Engineer: The target is a DUF4142 domain-containing protein from Sphingomonas crocodyli: MSAQTYVMKAGASDLYEKTASQIALESTTNPGVKSFATMMVSDHSQSSAKVKAAAAKSGLTVKPPVLEPKQQSMIAALRATKGPARDALYISQQKAAHQEALALHQSYGKSGTSVPLKTAAGEIVPVVQHHIEILAKMK

The starting binder is a nanobody: QVQLQESGGGLVQAGGSLRLSCKASGITISDYLMTWYRQAPGKERELVALIFGDITVNTVDSVKGRFTISRDNVQNTVYLEMNNLKPEDTAVYYCNAVAMRGRDLYWGQGTQVTVSS

Computed backbone of the complex, before any changes:
């Protein structure tokens, strides 16, 4: 995976996470979902800043992130659901998306060619692992 | 190879009913978020109903009480039961499958529904 592809995928991942979590926060009455979604907005904003700074050190031009087609469909599904169904769908999406995010950052941290981006990926891995641990305790 | 094949569209008078089917091959639909979208001429594609797992079944407000989504896991088919059809329901209806894990996203070819006044 090239440095440019990693930056694009990491940016899309963080944009999805922030967007999905903001939708959950608009409606949720579940304290666990509210706490988790708040953390997602904060932590994935910090992850995006790390990747952007590392990309700049690697001489890359960073374009604003865009959602991938699957991520657009997942966001549309969240907007179309309400109440406890939205919360349930959100948590299901979060479990899958974080497994994918973990694989993305681990892979680049091991096999990437940009030292600044490898370092950023390595710092993001434990943050994503912590989110996965929280999600495993959620129903 | 994965295919989603919609069927059951056609011309119907206002107040009538249709049942759309989306038969899947190459995936097991119970592992996917299954969604019906529609696109009327000159308009954006809009989600109308979705089904995921045993606890997430929903239709949007504009079709609530008239449309029902269901699935048959043995036949690997998703249905959209449409009742009390109105001319504003005229659109191409698309089946969509999104994997919760991985990058799988699939669309059907669409089936035309035309509701005459």
């Amino acid at each position: 995976m090239s440095a440019q592809t990693y930056v694009m995928k990491a940016g899309a991942s963080d944009l999805y996470e922030k967007t999905a979590s903001q939708i959950a926060l608009e409606s949720t009455t579940n304290p666990g979902v509210k706490s988790f979604a708040t953390m997602m907005v904060s932590d994935h904003s910090q992850s995006s800043a790390k990747v952007k700074a590392a990309a700049a050190k690697s001489g890359l031009t960073v374009k604003p992130p865009v959602l991938e087609p699957k991520q657009q469909s997942m966001i549309a599904a969240l907007r179309a659901t309400k109440g406890p169904a939205r919360d349930a769908l959100y948590i299901s999406q979060q479990k899958a998306a974080h497994q994918e995010a973990l694989a993305l950052h681990q892979s680049y941290g091991k096999s990437g060619t940009s030292v600044p981006l490898k370092t950023a990926a390595g710092e993001i891995v434990p943050v994503v692992q912590h989110h996965i641990e929280i999600l495993a305790k959620m129903k | 190879q994965v295919q989603l094949q919609e069927s059951g569209g056609g011309l119907v008078q206002a107040g009538g009913s249709l049942r759309l089917s989306c038969k899947a091959s190459g995936i097991t639909i119970s592992d996917y978020l299954m969604t019906w979208y529609r696109q009327a001429p000159g308009k954006e594609r809009e989600l109308v109903a979705l089904i995921f797992g045993d606890i997430t079944v929903n239709t949007v407000d504009s079709v609530k009480g008239r449309f029902t989504i269901s699935r048959d896991n043995v036949q690997n088919t998703v249905y959209l039961e449409m009742n009390n059809l109105k001319p504003e329901d005229t659109a191409v209806y698309y089946c969509n499958a999104v994997a919760m894990r991985g990058r799988d996203l699939y669309w059907g070819q669409g089936t035309q529904v035309t509701v005459s006044s």

How does it sit?

Analyst: All structures and outcomes here are computed, so each binding effect is a prediction rather than a measurement. Numbering runs sequentially along each chain, without an antibody scheme.

The nanobody lies across a mostly helical surface. Its framework Leu47 and CDR2 Leu50 and Ile55 cover target Ala76, Ala77, Ala80, Thr81 and Ala88, while its Asp61 forms a salt bridge with target Lys82. CDR3 offers backbone hydrogen bonds to target Lys70 and Glu100.

Engineer: Describe the predicted effect of G102A with L105T.

Analyst: Decline, and a large one. In the starting binder, Gly102 hydrogen-bonds through its backbone to target Lys70 and Glu100, and Leu105 rests on target Pro69. The variant has no reliable pose, so its contacts cannot reveal which mutation matters.

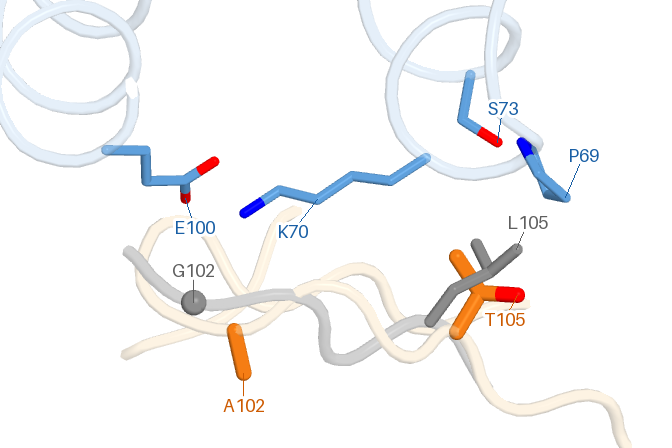
G102A and L105T, with old side chains gray, new ones orange, and target Pro69, Lys70, Ser73 and Glu100 blue. The close-ups each come from a single predicted structure, whose polar contacts are dashed; a bond that most other predictions lack is treated as absent in the text.

Engineer: After T56A and V98Y, does binding go down?

Analyst: Yes, predicted binding drops sharply. Binder Thr56 has no stable contact, whereas Val98 leans on target Lys70. Tyrosine may crowd that spot, but the variant cannot be placed with confidence.

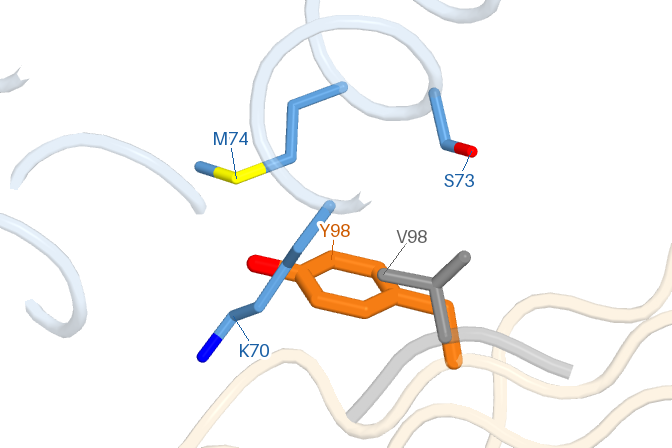
V98Y beside target Lys70, Ser73 and Met74.

Engineer: Is L33I with L105F an upgrade?

Analyst: No, a large predicted downgrade. Binder Leu33 grazes target Ala77, and binder Leu105 meets target Pro69. Both replacements stay hydrophobic while changing shape, yet no dependable pose emerges to explain the loss.

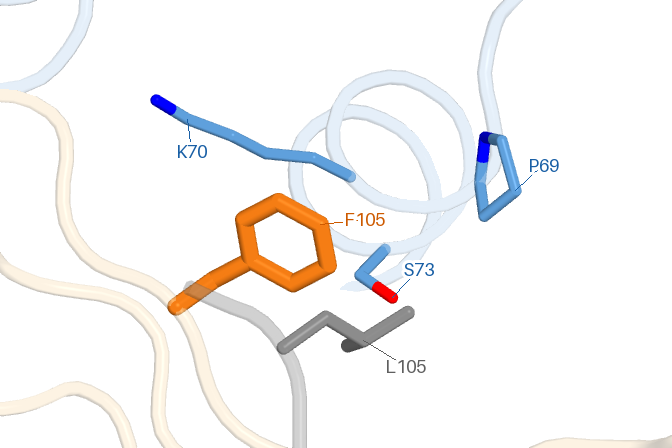
L105F beside target Pro69, Lys70 and Ser73.

Engineer: With M100W and L105M, is the binder worse than the running best?

Analyst: Yes, it is predicted to bind far worse. Binder Met100 lies against target Ser92 and Gln93, where a rigid tryptophan may not fit. The leucine on target Pro69 changes too, and without a trustworthy pose the cause stays open.

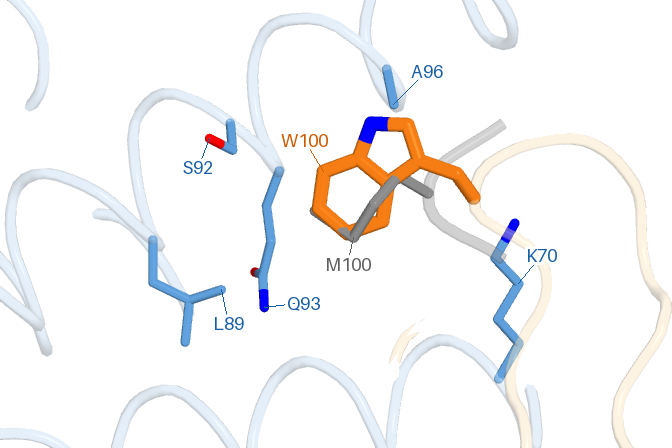
M100W among target Lys70, Leu89, Ser92, Gln93 and Ala96.

Engineer: Give me a short verdict on L33I, I55L and G102Y.

Analyst: A steep predicted decline. The original residues brush target Ala77, cover Ala88 and bond to Lys70 and Glu100, respectively. Tyrosine could disturb the CDR3 backbone, but the variant's placement is too uncertain to tell.

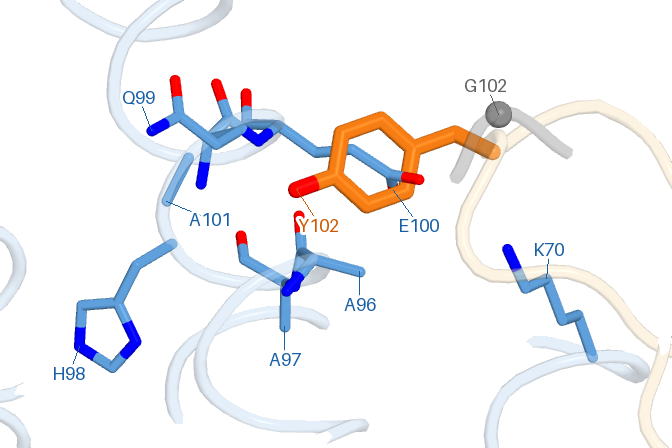
G102Y laid onto the earlier design's pose, near target Lys70 and Ala96 through Ala101.

Engineer: Does binding fall after R101F and R103Y?

Analyst: Yes, it falls in the prediction. Binder Phe101 keeps the contact with target Ala96 and adds Gln99. Binder Tyr103 removes a positive charge near target Lys9 but only skims the surface. These contacts do not explain the decline, and the starting design remains the running best.

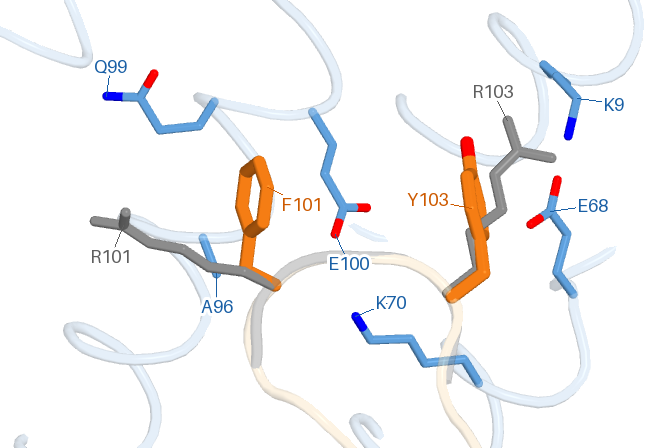
R101F and R103Y with target Lys9, Glu68, Lys70, Ala96, Gln99 and Glu100.

Engineer: Is the combination of S30D, T56V and V57G an upgrade?

Analyst: Yes, a predicted upgrade, and all three carry forward. None of the old residues holds a steady contact. Binder Asp30 still has none, while Val56 lightly touches target Thr81 and Ala85, and binder Gly57 grazes target Ala80 and Thr81.

Elsewhere, binder Asn58 gains a backbone-to-backbone hydrogen bond with target Ala80, binder Leu33 settles on target Ala77, and the backbone of binder Met100 bonds to target Lys70. A more flexible, less polar CDR2 may seat more closely, though no single mutation can take the credit.

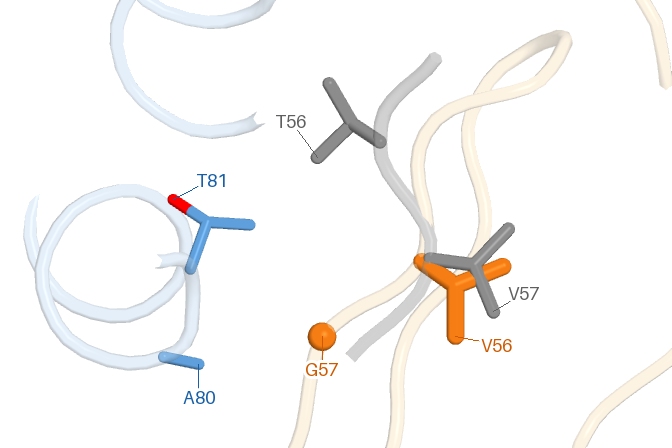
V57G and T56V near target Ala80 and Thr81, with the old binder laid onto the new pose.

Engineer: Do F52L and V56Y make a worse binder than this new running best?

Analyst: Yes, it is expected to bind far worse. Beforehand, binder Phe52 just reaches target Leu89 and Ser92, and binder Val56 sits by target Thr81 and Ala85. Tyrosine may be too large there, but there is no reliable pose to check.

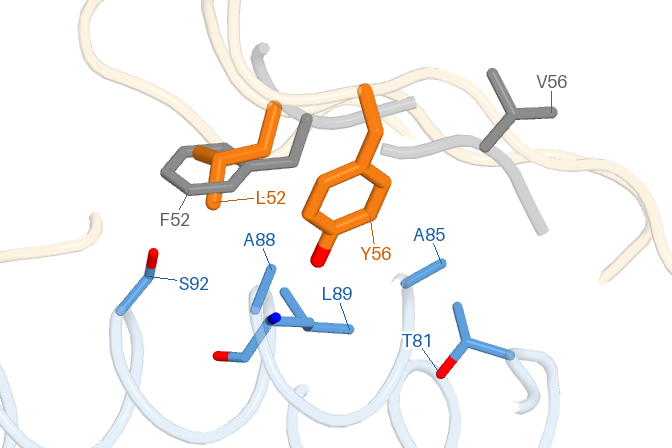
F52L and V56Y with target Thr81, Ala85, Ala88, Leu89 and Ser92.

Engineer: Sum up I55Q with V98A.

Analyst: A large predicted decline. Binder Ile55 covers target Ala88 and Leu89, whereas polar glutamine meets Ala85 instead. Binder Ala98 loses valine's contact with target Lys70, and the backbone bond to target Ala80 also disappears. Both mutations plausibly give up useful nonpolar packing.

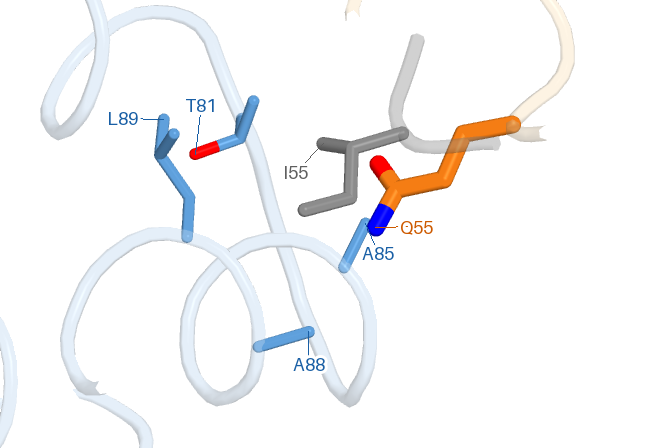
I55Q near target Thr81, Ala85, Ala88 and Leu89.

Engineer: After F52L and N58T, does binding go down?

Analyst: No, predicted binding goes up, and both mutations join the running best. Binder Leu52 grazes target Leu89 and Ser92 as phenylalanine does. Binder position 58 trades its backbone bond with target Ala80 for packing on Thr81, and binder Asp61 regains its salt bridge to target Lys82, although some packing elsewhere is lost. Since F52L is tolerated here, V56Y looks the likelier problem in the earlier pairing.

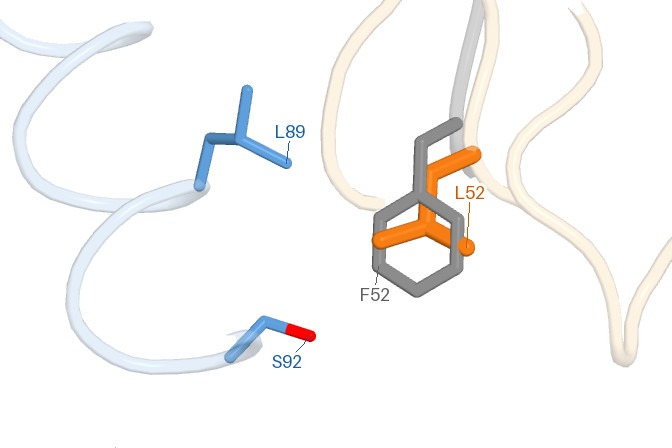
F52L beside target Leu89 and Ser92.

Engineer: Is V98L with R101K an upgrade?

Analyst: No, a severe downgrade in the prediction. Binder Leu98 extends beyond target Lys70 to Ser73 and Met74, but binder Met100 loses its backbone bond to that lysine. Binder Lys101 keeps arginine's charge without its packing on target Ala96 and Gln99. The added contacts may come at the cost of the loop's fit.

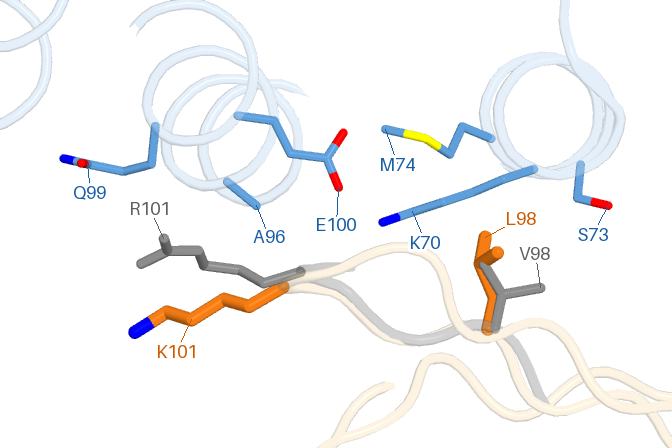
V98L and R101K with target Lys70, Ser73, Met74, Ala96, Gln99 and Glu100.

Engineer: Is the binder worse than the running best after L50F and I55L?

Analyst: Yes, its modelled binding is weaker. Binder Phe50 keeps target Ala77 and Thr81 and adds Leu89, while binder Leu55 stays on target Ala88. However, binder Leu47 leaves target Ala80 and binder Met100 leaves target Ser92, suggesting that the new shapes shift the wider interface.

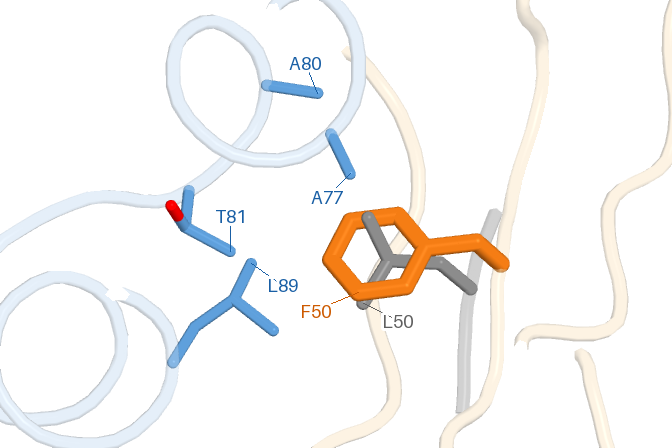
L50F among target Ala77, Ala80, Thr81 and Leu89.

Engineer: In brief, what follows from L52F, V56I and G102R?

Analyst: A large computed decline. Binder position 52 remains a glancing contact, but Ile56 loses the hold valine now has on target Ala85 and Leu89. Binder Arg102 keeps the backbone bond to target Lys70 and drops the one to Glu100, while binder Arg101 comes off target Ala96 and Gln99. Either loop could be responsible.

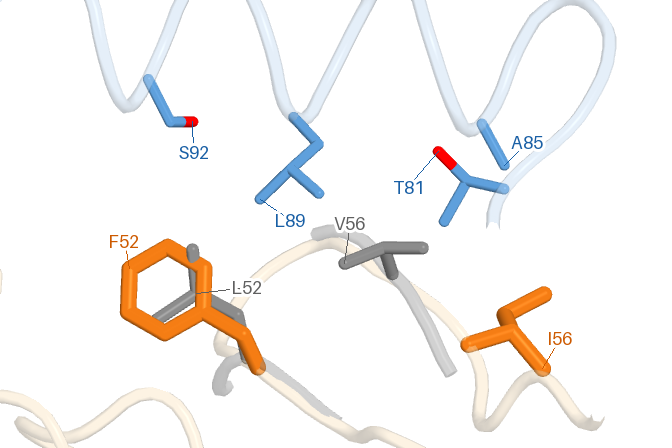
V56I and L52F with target Thr81, Ala85, Leu89 and Ser92.

Engineer: Does binding drop with L33A, L52I and N96P?

Analyst: Yes, it is predicted to drop a long way, with no convincing pose. The old residues only brush target Ala77, Leu89, Ser92 and Ser73. Proline removes a backbone hydrogen-bond donor and might distort the base of CDR3, though this round does not isolate it.

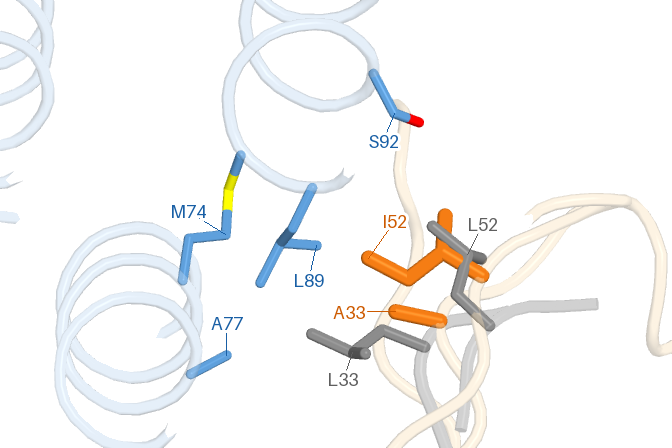
L52I and L33A with target Met74, Ala77, Leu89 and Ser92.

Engineer: Is L33I with A99P an upgrade?

Analyst: No, more of a predicted sidegrade, so neither is kept. Binder Ile33 goes beyond leucine's light touch to rest on target Ala77 and Leu89. Binder Pro99 lies against target Lys70, but binder positions 99, 100 and 102 lose their backbone bonds to it. New packing may offset the lost hydrogen bonding.

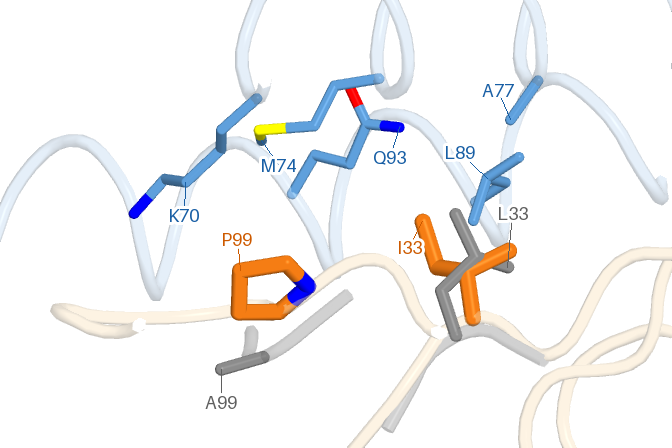
L33I and A99P with target Lys70, Met74, Ala77, Leu89 and Gln93.

Engineer: Do R103D and D104G leave the binder worse than the running best?

Analyst: No, it is predicted to bind better, and both carry forward. Binder Arg103 has a salt bridge to target Glu68 but sits near the positive Lys9. Binder Asp103 makes no lasting contact, nor does position 104 before or after. Relief of charge repulsion or added flexibility could help, but no new contact accounts for the gain.

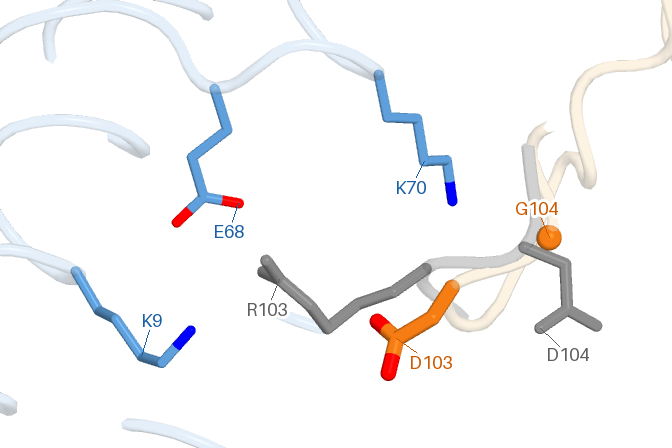
R103D and D104G near target Lys9, Glu68 and Lys70.

Engineer: What is the predicted effect of L33Q, G102K and L105F?

Analyst: Negligible, so the running best stands. Binder Gln33 turns a faint contact into packing on target Ala77 and a hydrogen bond to Gln93. Binder Phe105 spreads from target Pro69 to Lys70 and Ser73. Against that, binder Lys102 loses glycine's backbone bonds, and Ala99 loses its bond to target Lys70. The changes seem to cancel.

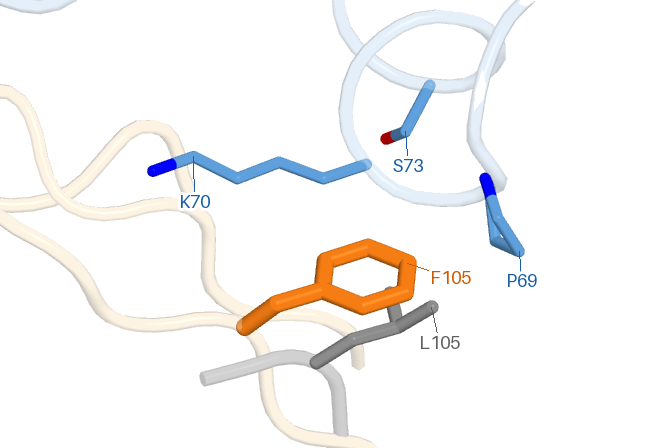
L105F with target Pro69, Lys70 and Ser73.

Engineer: After T58F and G102E, does binding go down?

Analyst: No, predicted binding stays about level, and neither is kept. Binder Phe58 reaches past target Thr81 to Lys82 and Ala85. Binder Glu102 retains the backbone bond to target Lys70 but loses the one to Glu100, perhaps offsetting the broader packing.

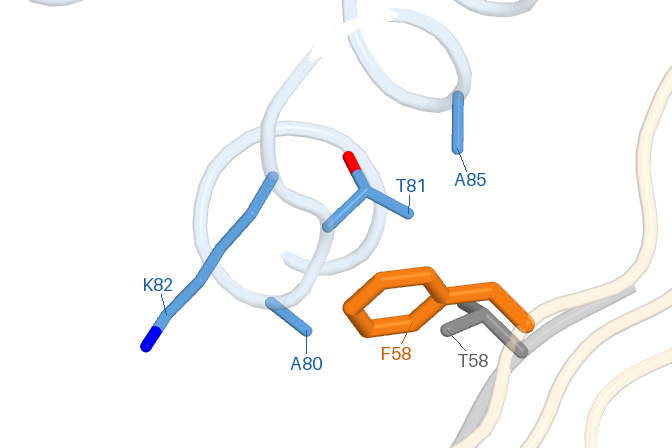
T58F beside target Ala80, Thr81, Lys82 and Ala85.

Engineer: Which design is best overall?

Analyst: The one carrying S30D, F52L, T56V, V57G, N58T, R103D and D104G. It is predicted to bind far better than the start, with a confidently modelled interface.

Its sequence is: QVQLQESGGGLVQAGGSLRLSCKASGITIDDYLMTWYRQAPGKERELVALILGDIVGTTVDSVKGRFTISRDNVQNTVYLEMNNLKPEDTAVYYCNAVAMRGDGLYWGQGTQVTVSS

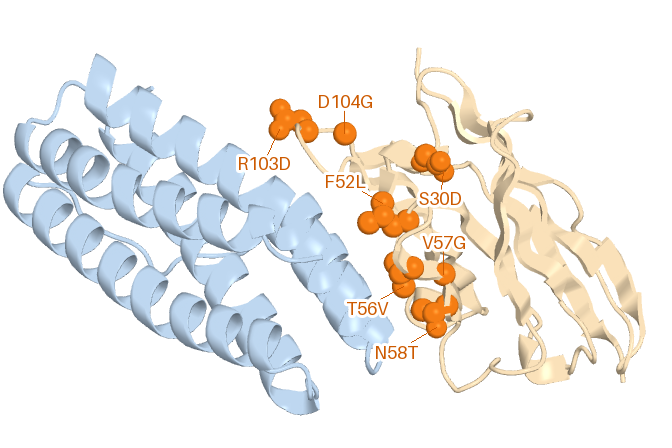
The whole final complex, with the target pale blue, the binder pale orange and side chains that differ from the start as orange spheres.

Engineer: What does this target want from a binder?

Analyst: The predictions favor moderately sized, largely nonpolar side chains on the target's alanine-rich patch from Ala76 to Leu89. Binder Leu47, Leu50, Ile55, Val56 and Thr58 supply them, with acidic Asp61 alongside to pair with target Lys82.

In CDR3, they favor a backbone at binder Ala99, Met100 and Gly102 that hydrogen-bonds to target Lys70, with the glycine also bonding to target Glu100. Around it, the binder sets compact Val98 on that lysine, the long Met100 and Arg101 along the target helix from Ser92 to Gln99, and hydrophobic Leu105 on target Pro69.

They lean against enlarging binder Leu50, Val56 or Met100, replacing Ile55, Val98 or Arg101, and perhaps placing positive charge near target Lys9. Binder Gly102 can sometimes be replaced, but never with a predicted gain. Because the mutations always come in groups, each preference is an inference. Across the rounds, extra packing that costs CDR3 its backbone hydrogen bonds at best breaks even.